The target is a putative anti-sigma-factor antagonist from Mycobacteriaceae.

Target sequence: MCRQLATVVTVDGVIDEINLDRLTALALRFVIPEKPYILDLSHVESFATHAVSLLSAIDERCYHRDVEWALIAGEPVRRALQNCTMTFPLADSVPDAMHEFAERLEERRRLLPLLTKKTA

Starting antibody Fv, numbered sequentially along each chain: VH: EVQLVQSGAEVKKPGESLKISCKGSGYSITNSYIGWVRQMPGEGLEWLGIIYPGLGITKYSPSFQGQVTISVDKSINTAYLHWSSLKASDTAMYFCARDLPSGPGGGSRELGFDPWGQGTLVTVSS VL: EIQMTQSPSTLSASVGDRVTITCRASQSISSTLAWYQQKPGKAPKLLIYKASTLQSGVPSRFSASGSGTEFTLTISGLQPDDFATYYCQQLKLYPLAFGQGTKVEIK

Backbone model:
């Protein structure tokens, strides 16, 4: 039985110039091959404009490790995204993101036998 | 089934205002990203902009910034593209499209647009 | 902003042919690219997302690959239904630009 479908990293409080590099390094360590990743920033109280570099770093690591990920953005993070030119995979909540990852896994399992006989 | 149904074709004169609509069914438009795309006669697709109703974010292509307004009426699950003063060069087919995956669950990045509305032909001529 | 360049602009092919369409980005977009098919008078249809993932309901004769700045769409065993215009779109940075399109015509 899989006990956890995805890795969930939760950050509370302030993300600013002082702690950004440390938080980024910590968050990146939890991007694990073969597991979806959820970055929960819904409880972040303050988010500096250039802290979007954390999001870019997660996106790059997930790209290189072939990991799907989701961002849960509270109001301070959403305000920063208004001025951001990069796109990010937003979700409304951790449960919603988990549900979406579970549906994709289940859909692939249903289709795999049909697809393998055709040889992609 | 998730669908986007657009308002009917329009024939207008330069200087008139216009608001075309894109109604969502099978999902809540307020929890999704809706994009608008222009296709001039015989030409390719041009991204106009996108709206994130739940976040209050609207992004426009620089080519269209200040020329059109994208908005949503959440109470009737409908997105709009609005011109205050049409020009002949606004003659085109206009599509709305949902950013995949913008379904109820969320949790995925902007991957592409699916579904698309059927298109609204706007003709602006003297 | 990111420029998307498709090639060729037009290609002529016969039923059964293998055709390849190329899309190039002016800077890296990772794998954040979609492919669409559009027939005259119709809305575009999503074929491929994340550069290589086939959308549900799309025939397996469609495939795609690439990352970074160079991407390809391949149709193996062209069918009558495949004569259409094909567009790539980058979804990494706003504005979410399309390529100029590739028209696939019957020879």
């Amino acid at each position: 039985m899989c006990r956890q479908l995805a890795t969930v990293v939760t950050v509370d409080g302030v993300i600013d110039e002082i702690n950004l590099d440390r938080l980024t390094a910590l968050a990146l360590r939890f991007v694990i091959p073969e597991k979806p990743y959820i970055l929960d920033l819904s409880h972040v109280e303050s988010f500096a404009t250039h802290a979007v570099s954390l999001l870019s770093a997660i996106d790059e690591r997930c790209y290189h490790r072939d990991v799907e990920w989701a961002l849960i953005a509270g109001e301070p993070v959403r305000r920063a995204l208004q001025n951001c030119t990069m796109t990010f995979p937003l979700a409304d909540s951790v449960p919603d993101a988990m549900h979406e990852f579970a549906e994709r896994l289940e859909e692939r399992r249903r289709l795999l036998p049909l697809l393998t006989k055709k040889t992609a | 089934e998730v669908q986007l149904v657009q308002s009917g074709a329009e024939v207008k004169k330069p200087g008139e205002s216009l608001k075309i609509s894109c109604k969502g069914s099978g999902y809540s438009i307020t929890n999704s990203y809706i994009g608008w795309v222009r296709q001039m006669p015989g030409e390719g697709l041009e991204w106009l902009g996108i709206i994130y109703p739940g976040l209050g974010i609207t992004k426009y292509s620089p080519s269209f910034q200040g020329q059109v307004t994208i908005s949503v009426d959440k109470s009737i699950n409908t997105a709009y593209l609005h011109w205050s003063s049409l020009k002949a060069s606004d003659t085109a087919m206009y599509f709305c499209a949902r950013d995949l995956p913008s379904g109820p669950g969320g949790g995925s990045r902007e991957l592409g647009f699916d579904p698309w509305g059927q298109g609204t032909l706007v003709t602006v001529s003297s | 902003e990111i420029q998307m360049t498709q090639s060729p602009s037009t290609l002529s092919a016969s039923v059964g042919d293998r055709v390849t369409i190329t899309c190039r980005a002016s800077q890296s977009i990772s794998s954040t690219l979609a492919w669409y098919q559009q027939k005259p008078g119709k809305a575009p249809k999503l074929l491929i997302y994340k550069a290589s993932t086939l959308q549900s309901g799309v025939p397996s004769r469609f495939s795609a690959s690439g990352s970074g700045t160079e991407f390809t769409l391949t149709i193996s065993g062209l069918q009558p239904d495949d004569f259409a215009t094909y567009y790539c779109q980058q979804l990494k940075l706003y504005p979410l630009a399309f390529g100029q399109g590739t028209k696939v015509e019957i020879k």

All structures, and all judgments of whether a substitution strengthens, weakens or preserves binding, are computed rather than measured.

Judged against the starting design, which is the initial reference, heavy-chain Y33H and G107L with light-chain S30T and Y94V confer essentially no change in predicted binding. Heavy-chain Leu107 settles against target Ala70 and Pro89, whereas the glycine only grazed Leu90 and Ala91. However, heavy-chain His33 loses the tyrosine's contact with target Leu90, and light-chain Val94 no longer reaches target Thr87. These changes may offset one another, and none is retained.

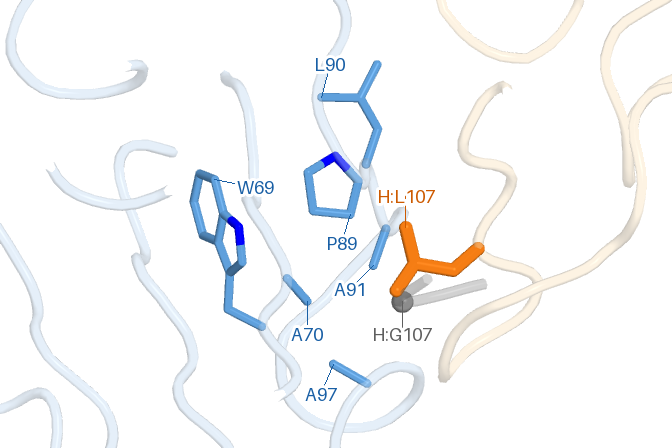
Heavy-chain G107L near target Ala70, Pro89 and Leu90, with the old residue in gray, the new in orange and the target in blue. Only one of the repeated predictions is pictured each time, with dashes for its possible hydrogen bonds; only those that persist from model to model count as bonds in the text.

In terms of predicted binding, heavy-chain I57E and E110Q with light-chain K92L and L93S are a large step backward from the reference. The variant cannot be placed reliably, so only the former contacts offer clues. Light-chain Lys92 paired with target Asp59, light-chain Leu93 rested on target Thr85 and Met86, and heavy-chain Ile57 lay against target Leu81 and Gln82. Removing a complementary charge while making hydrophobic positions polar is a plausible cause.

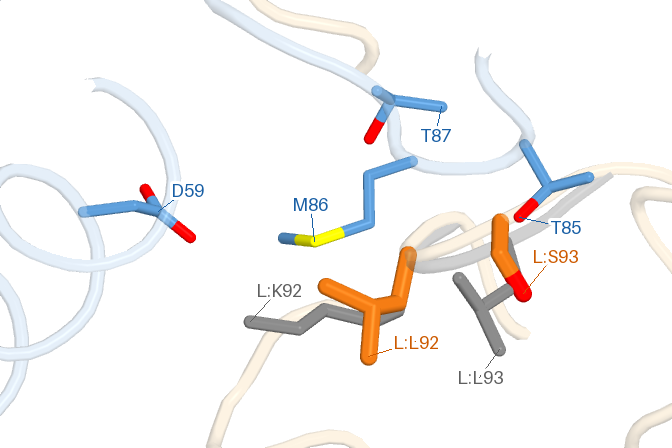
Light-chain K92L and L93S, superimposed on the reference pose, near target Asp59, Thr85, Met86 and Thr87.

Under heavy-chain E110S and L111R with light-chain S31V and Y94N, predicted affinity falls sharply, again without a dependable pose. In the reference, light-chain Tyr94 covers target Thr85 and Thr87, heavy-chain Glu110 also meets Thr87, and light-chain Ser31 touches target Tyr63. Shorter side chains may cover the threonines poorly, although a new charge in place of heavy-chain Leu111, which has no stable target contact, could also disturb the antibody itself.

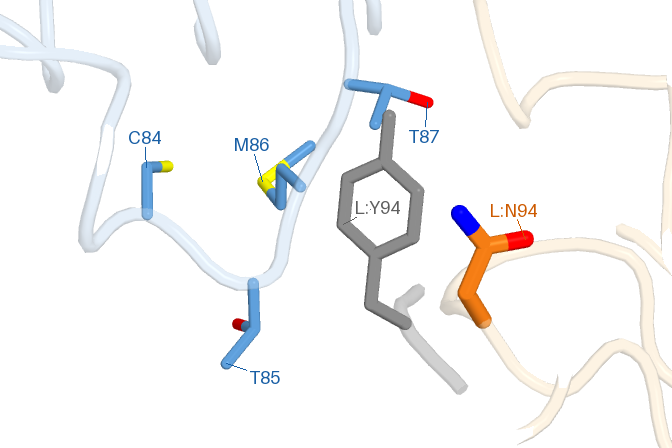
Light-chain Y94N beside the target loop from Cys84 to Thr87.

Compared with the reference, heavy-chain K59R and G107P confer diminished binding in the model. Arg59 preserves the lysine's hydrogen bonds to the target backbone at Leu81, Gln82 and Cys84, but loses its packing against Gln82. Pro107 gains contact with target Ala70, Pro89 and Phe101. Proline may restrict CDR-H3 unfavorably, but the effects of the two substitutions cannot be separated.

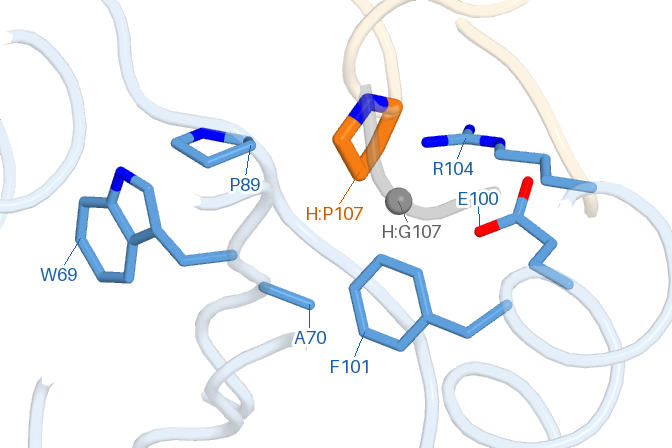
Heavy-chain G107P near target Ala70, Pro89 and Phe101, with the reference superimposed on the new pose.

For predicted binding, light-chain L91P and K92F are a major setback, and the variant has no trustworthy placement. Both original residues hydrogen-bond through their backbones to target Thr87, and Lys92 also forms a salt bridge with target Asp59. Proline could distort this stretch of CDR-L3, while phenylalanine cannot supply the charge.

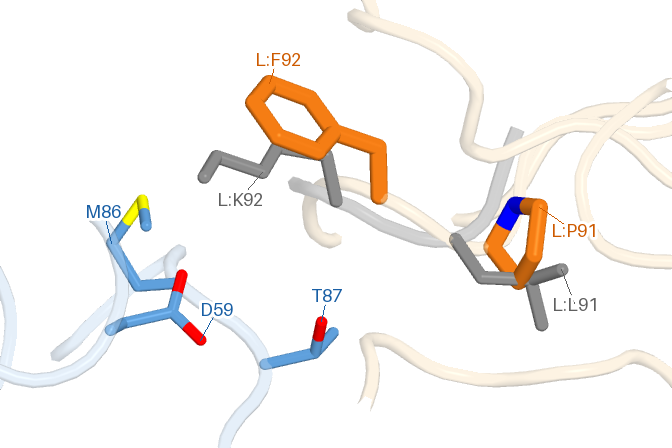
Light-chain L91P and K92F near target Asp59, Met86 and Thr87.

With heavy-chain G56Y and light-chain K92T, expected affinity goes down. Heavy-chain Tyr56 only brushes target Arg78 and Gln82, and light-chain Thr92 loses the bonds to target Asp59 and Thr87. The pose shifts, bringing heavy-chain Tyr33 and Tyr52 to target Phe88 and Leu90 but separating light-chain Ser30 and Lys50 from target Tyr63 and Glu68. The new contacts apparently fail to compensate, and the starting design remains the reference.

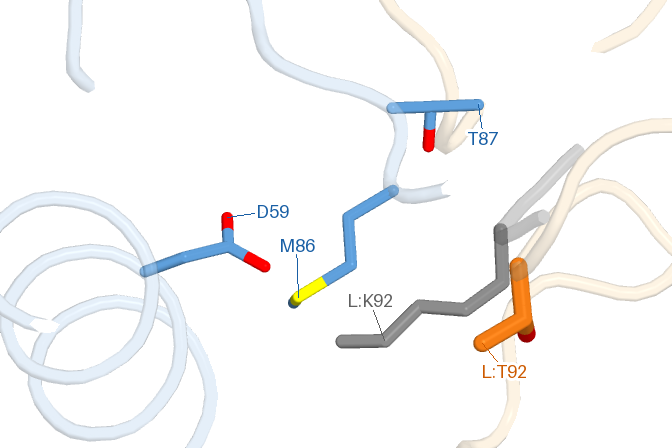
Light-chain K92T near target Asp59, Met86 and Thr87.

Judged against the reference, heavy-chain N31K and light-chain T32Y confer improved predicted binding. Where the asparagine scarcely reached target Asp92, heavy-chain Lys31 forms salt bridges with both Asp92 and Asp96. Light-chain Tyr32 hydrogen-bonds to target Asp59 from a previously unengaged position. Both longer side chains suit these acidic sites, and together they seem to outweigh the loss of the salt bridges from light-chain Lys50 and Lys92 to target Glu68 and Asp59. This variant becomes the reference.

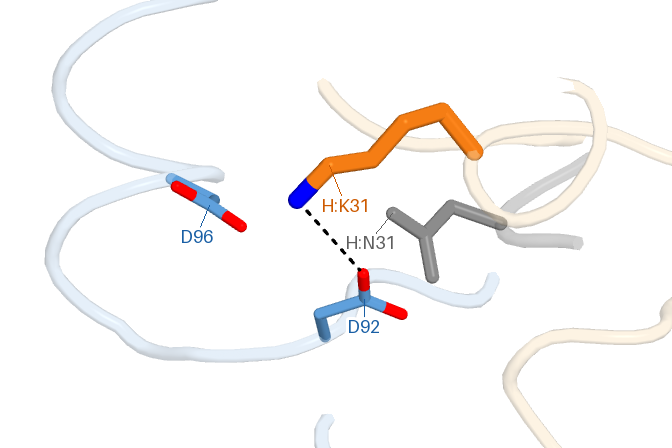
Heavy-chain N31K beside target Asp92 and Asp96.

In terms of computed binding, heavy-chain P104Y and S108G are neither a gain nor a loss. Tyr104 engages target Arg104 and Glu107 where the proline had no lasting contact, but Gly108 gives up the serine's backbone hydrogen bond to target Leu90. CDR-H3 appears to trade one attachment for another, and the reference stands.

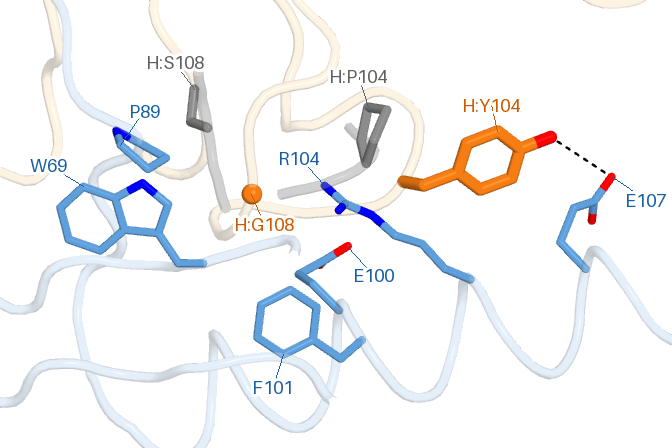
Heavy-chain P104Y and S108G near target Pro89, Arg104 and Glu107, with the reference superimposed on the new pose.

Under heavy-chain S102N, G105N, G106N and R109H, modelled affinity declines. The asparagines, like the residues they replace, make marginal contact at most. Arg109, by contrast, paired with target Asp59, hydrogen-bonded to Thr87 and lay along Phe88 and Pro89, whereas His109 merely rests against Thr87. The shorter, largely neutral histidine is the likeliest cause, though it is not tested alone.

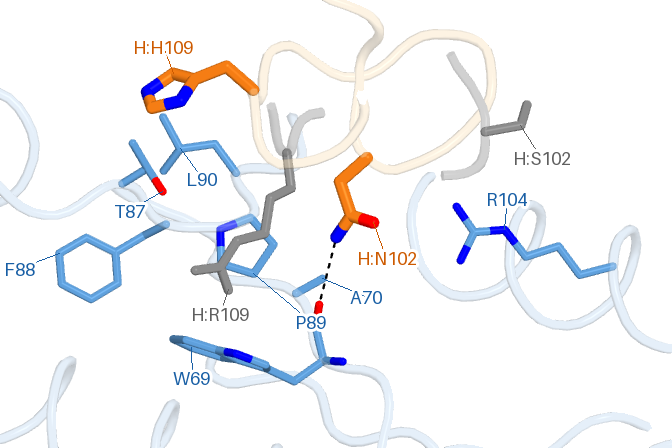
Heavy-chain R109H and S102N near target Thr87, Phe88, Pro89 and Arg104.

Relative to the reference, heavy-chain P101T with light-chain I29V, S30R and L91F confers stronger predicted binding. Light-chain Arg30 keeps the serine's contact with target Tyr63 and adds salt bridges to Asp59 and Glu60, a good match for this acidic helix and a plausible source of the gain. Light-chain Phe91 preserves the backbone bond to target Thr87, while light-chain Val29 and heavy-chain Thr101 make little or no contact. Elsewhere, heavy-chain Glu110 gains a salt bridge to target Arg104. All four substitutions are carried forward.

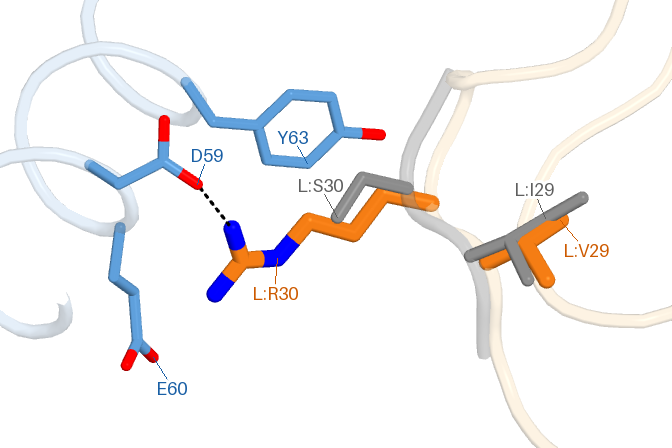
Light-chain S30R and I29V near target Asp59, Glu60 and Tyr63.

In predicted binding, heavy-chain L100K and S108G are an improvement over the reference. Neither leucine nor lysine at position 100 steadily contacts the target. Gly108 exchanges the serine's contacts with target Arg104 for backbone hydrogen bonds to Trp69 and Arg104. Neighboring heavy-chain Gly107 now bonds to target Leu90 and Arg104, and heavy-chain Tyr33 to the backbone of target Phe88. Glycine may let the loop settle closer, but S108G brought no net gain alongside P104Y, so context or Lys100 may matter. Both substitutions enter the reference.

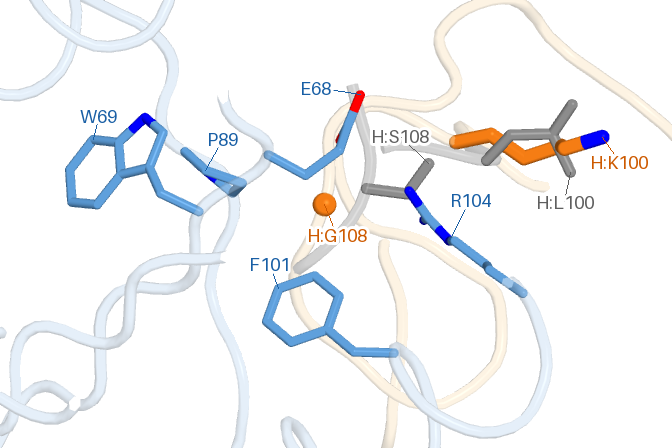
Heavy-chain S108G and L100K with target Trp69, Pro89 and Arg104.

With heavy-chain S102E and G106D, expected affinity drops. Ser102 lay against target Pro89 and hydrogen-bonded to the Leu90 backbone, whereas Glu102 only skims target Glu100, and Asp106 finds no firm partner. Heavy-chain Tyr33 and Gly107 also lose contacts. Larger, acidic side chains probably fit poorly near target Asp96 and Glu100, and the variant is set aside.

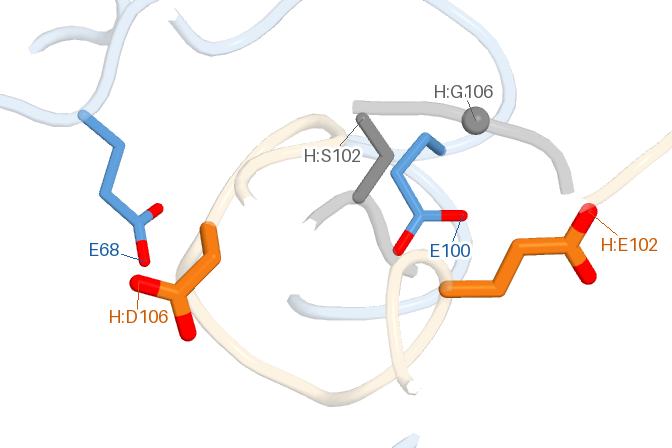
Heavy-chain G106D and S102E near target Glu68 and Glu100, with the reference superimposed on the new pose.

Against the same reference, heavy-chain P104R and light-chain Y94R confer greatly diminished predicted binding. The heavy-chain arginine gains contact with target Arg104 but brings like charges together. The light-chain arginine adds hydrogen bonds to target Cys84, Met86 and Thr87, yet heavy-chain Leu55, Lys59 and Gly107 lose theirs to target Arg78, Cys84 and Leu90, respectively. Repulsion and the displacement of existing bonds may outweigh the additions.

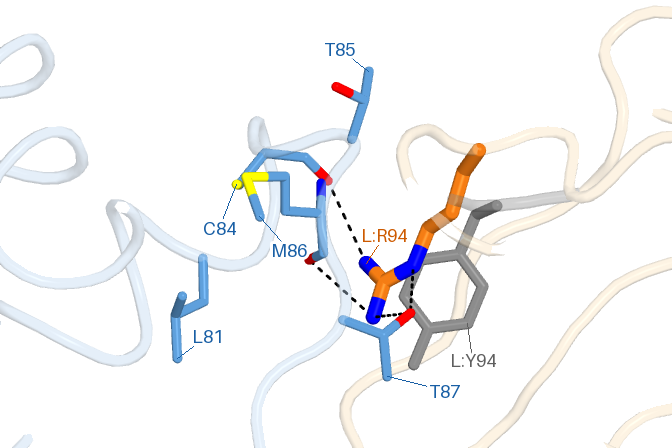
Light-chain Y94R near target Leu81 and the loop from Cys84 to Thr87.

In terms of modelled binding, heavy-chain G103R and G106L with light-chain R30S and L93S are a large step backward. Heavy-chain Arg103 pairs with target Glu100 but approaches the like-charged Arg104, and heavy-chain Leu106 makes little contact. Heavy-chain Gly107 and Gly108 lose backbone bonds, suggesting a dislodged loop. Light-chain Ser30 forfeits the salt bridge to target Asp59, and light-chain Ser93 the packing against target Met86, so the damage may be spread over both chains.

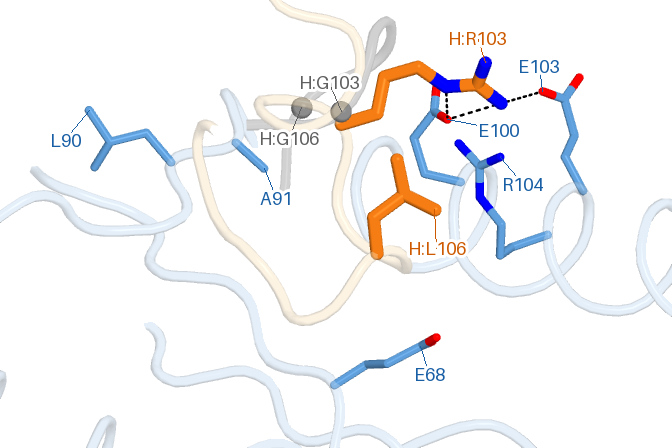
Heavy-chain G103R and G106L near target Glu68, Glu100 and Arg104.

Under heavy-chain Y52R and R109Y, predicted affinity goes down. Arg52 trades packing against target Leu90 for a salt bridge with Asp92, and heavy-chain Tyr33 also leaves Leu90. Tyr109 meets target Glu68 and Arg104 but abandons the arginine's interactions with Asp59, Thr87 and Pro89. The new contacts seem a poor exchange for this hold on the target loop.

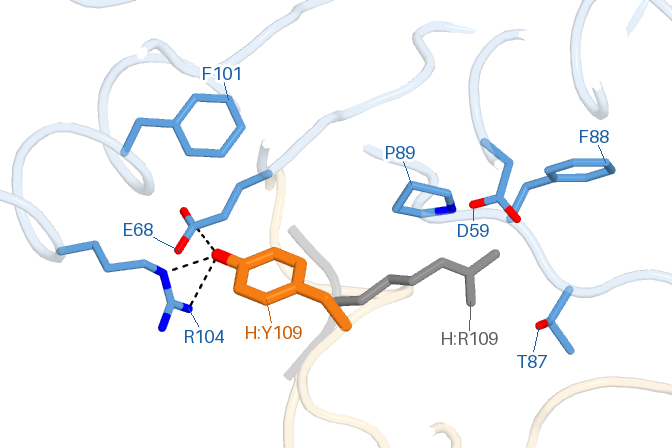
Heavy-chain R109Y among target Asp59, Glu68, Thr87, Pro89 and Arg104.

The best design overall carries heavy-chain N31K, L100K, P101T and S108G with light-chain I29V, S30R, T32Y and L91F. It is predicted to bind far better than the starting design, and its interface is modelled with confidence.

Final sequence: VH: EVQLVQSGAEVKKPGESLKISCKGSGYSITKSYIGWVRQMPGEGLEWLGIIYPGLGITKYSPSFQGQVTISVDKSINTAYLHWSSLKASDTAMYFCARDKTSGPGGGGRELGFDPWGQGTLVTVSS VL: EIQMTQSPSTLSASVGDRVTITCRASQSVRSYLAWYQQKPGKAPKLLIYKASTLQSGVPSRFSASGSGTEFTLTISGLQPDDFATYYCQQFKLYPLAFGQGTKVEIK

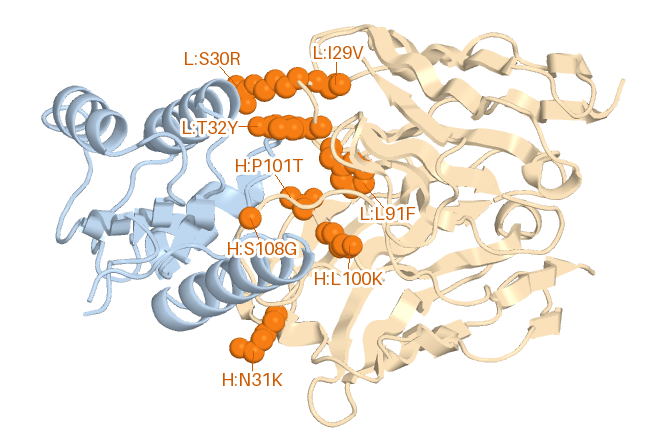
The final complex, with the target in pale blue, the antibody in pale orange and the substituted side chains as orange spheres.

The predictions favor a binder that follows the target loop from Cys84 to Leu90 with backbone hydrogen bonds and close packing. Light-chain positions 91, 92 and 94 supply backbone bonds, while light-chain Leu93 and Tyr94 and heavy-chain Tyr33, Tyr52, Leu55 and Ile57 provide aromatic or aliphatic surface along the loop and the preceding helix. Heavy-chain Lys59 donates hydrogen bonds where these meet.

Around this core, the predictions favor long, basic side chains facing acidic ones: heavy-chain Lys31 at target Asp92 and Asp96, and heavy-chain Arg109 and light-chain Arg30 at target Asp59, supported by a hydrogen bond from light-chain Tyr32. In CDR-H3, small residues such as Ser102, Gly107 and Gly108 appear to allow a close approach. The predictions disfavor variants that replace heavy-chain Arg109 or light-chain Lys92, make light-chain Leu93 small and polar, or add charges to CDR-H3 near like charges at target Glu100 or Arg104. Because every variant combines substitutions, these preferences for individual positions remain inferences.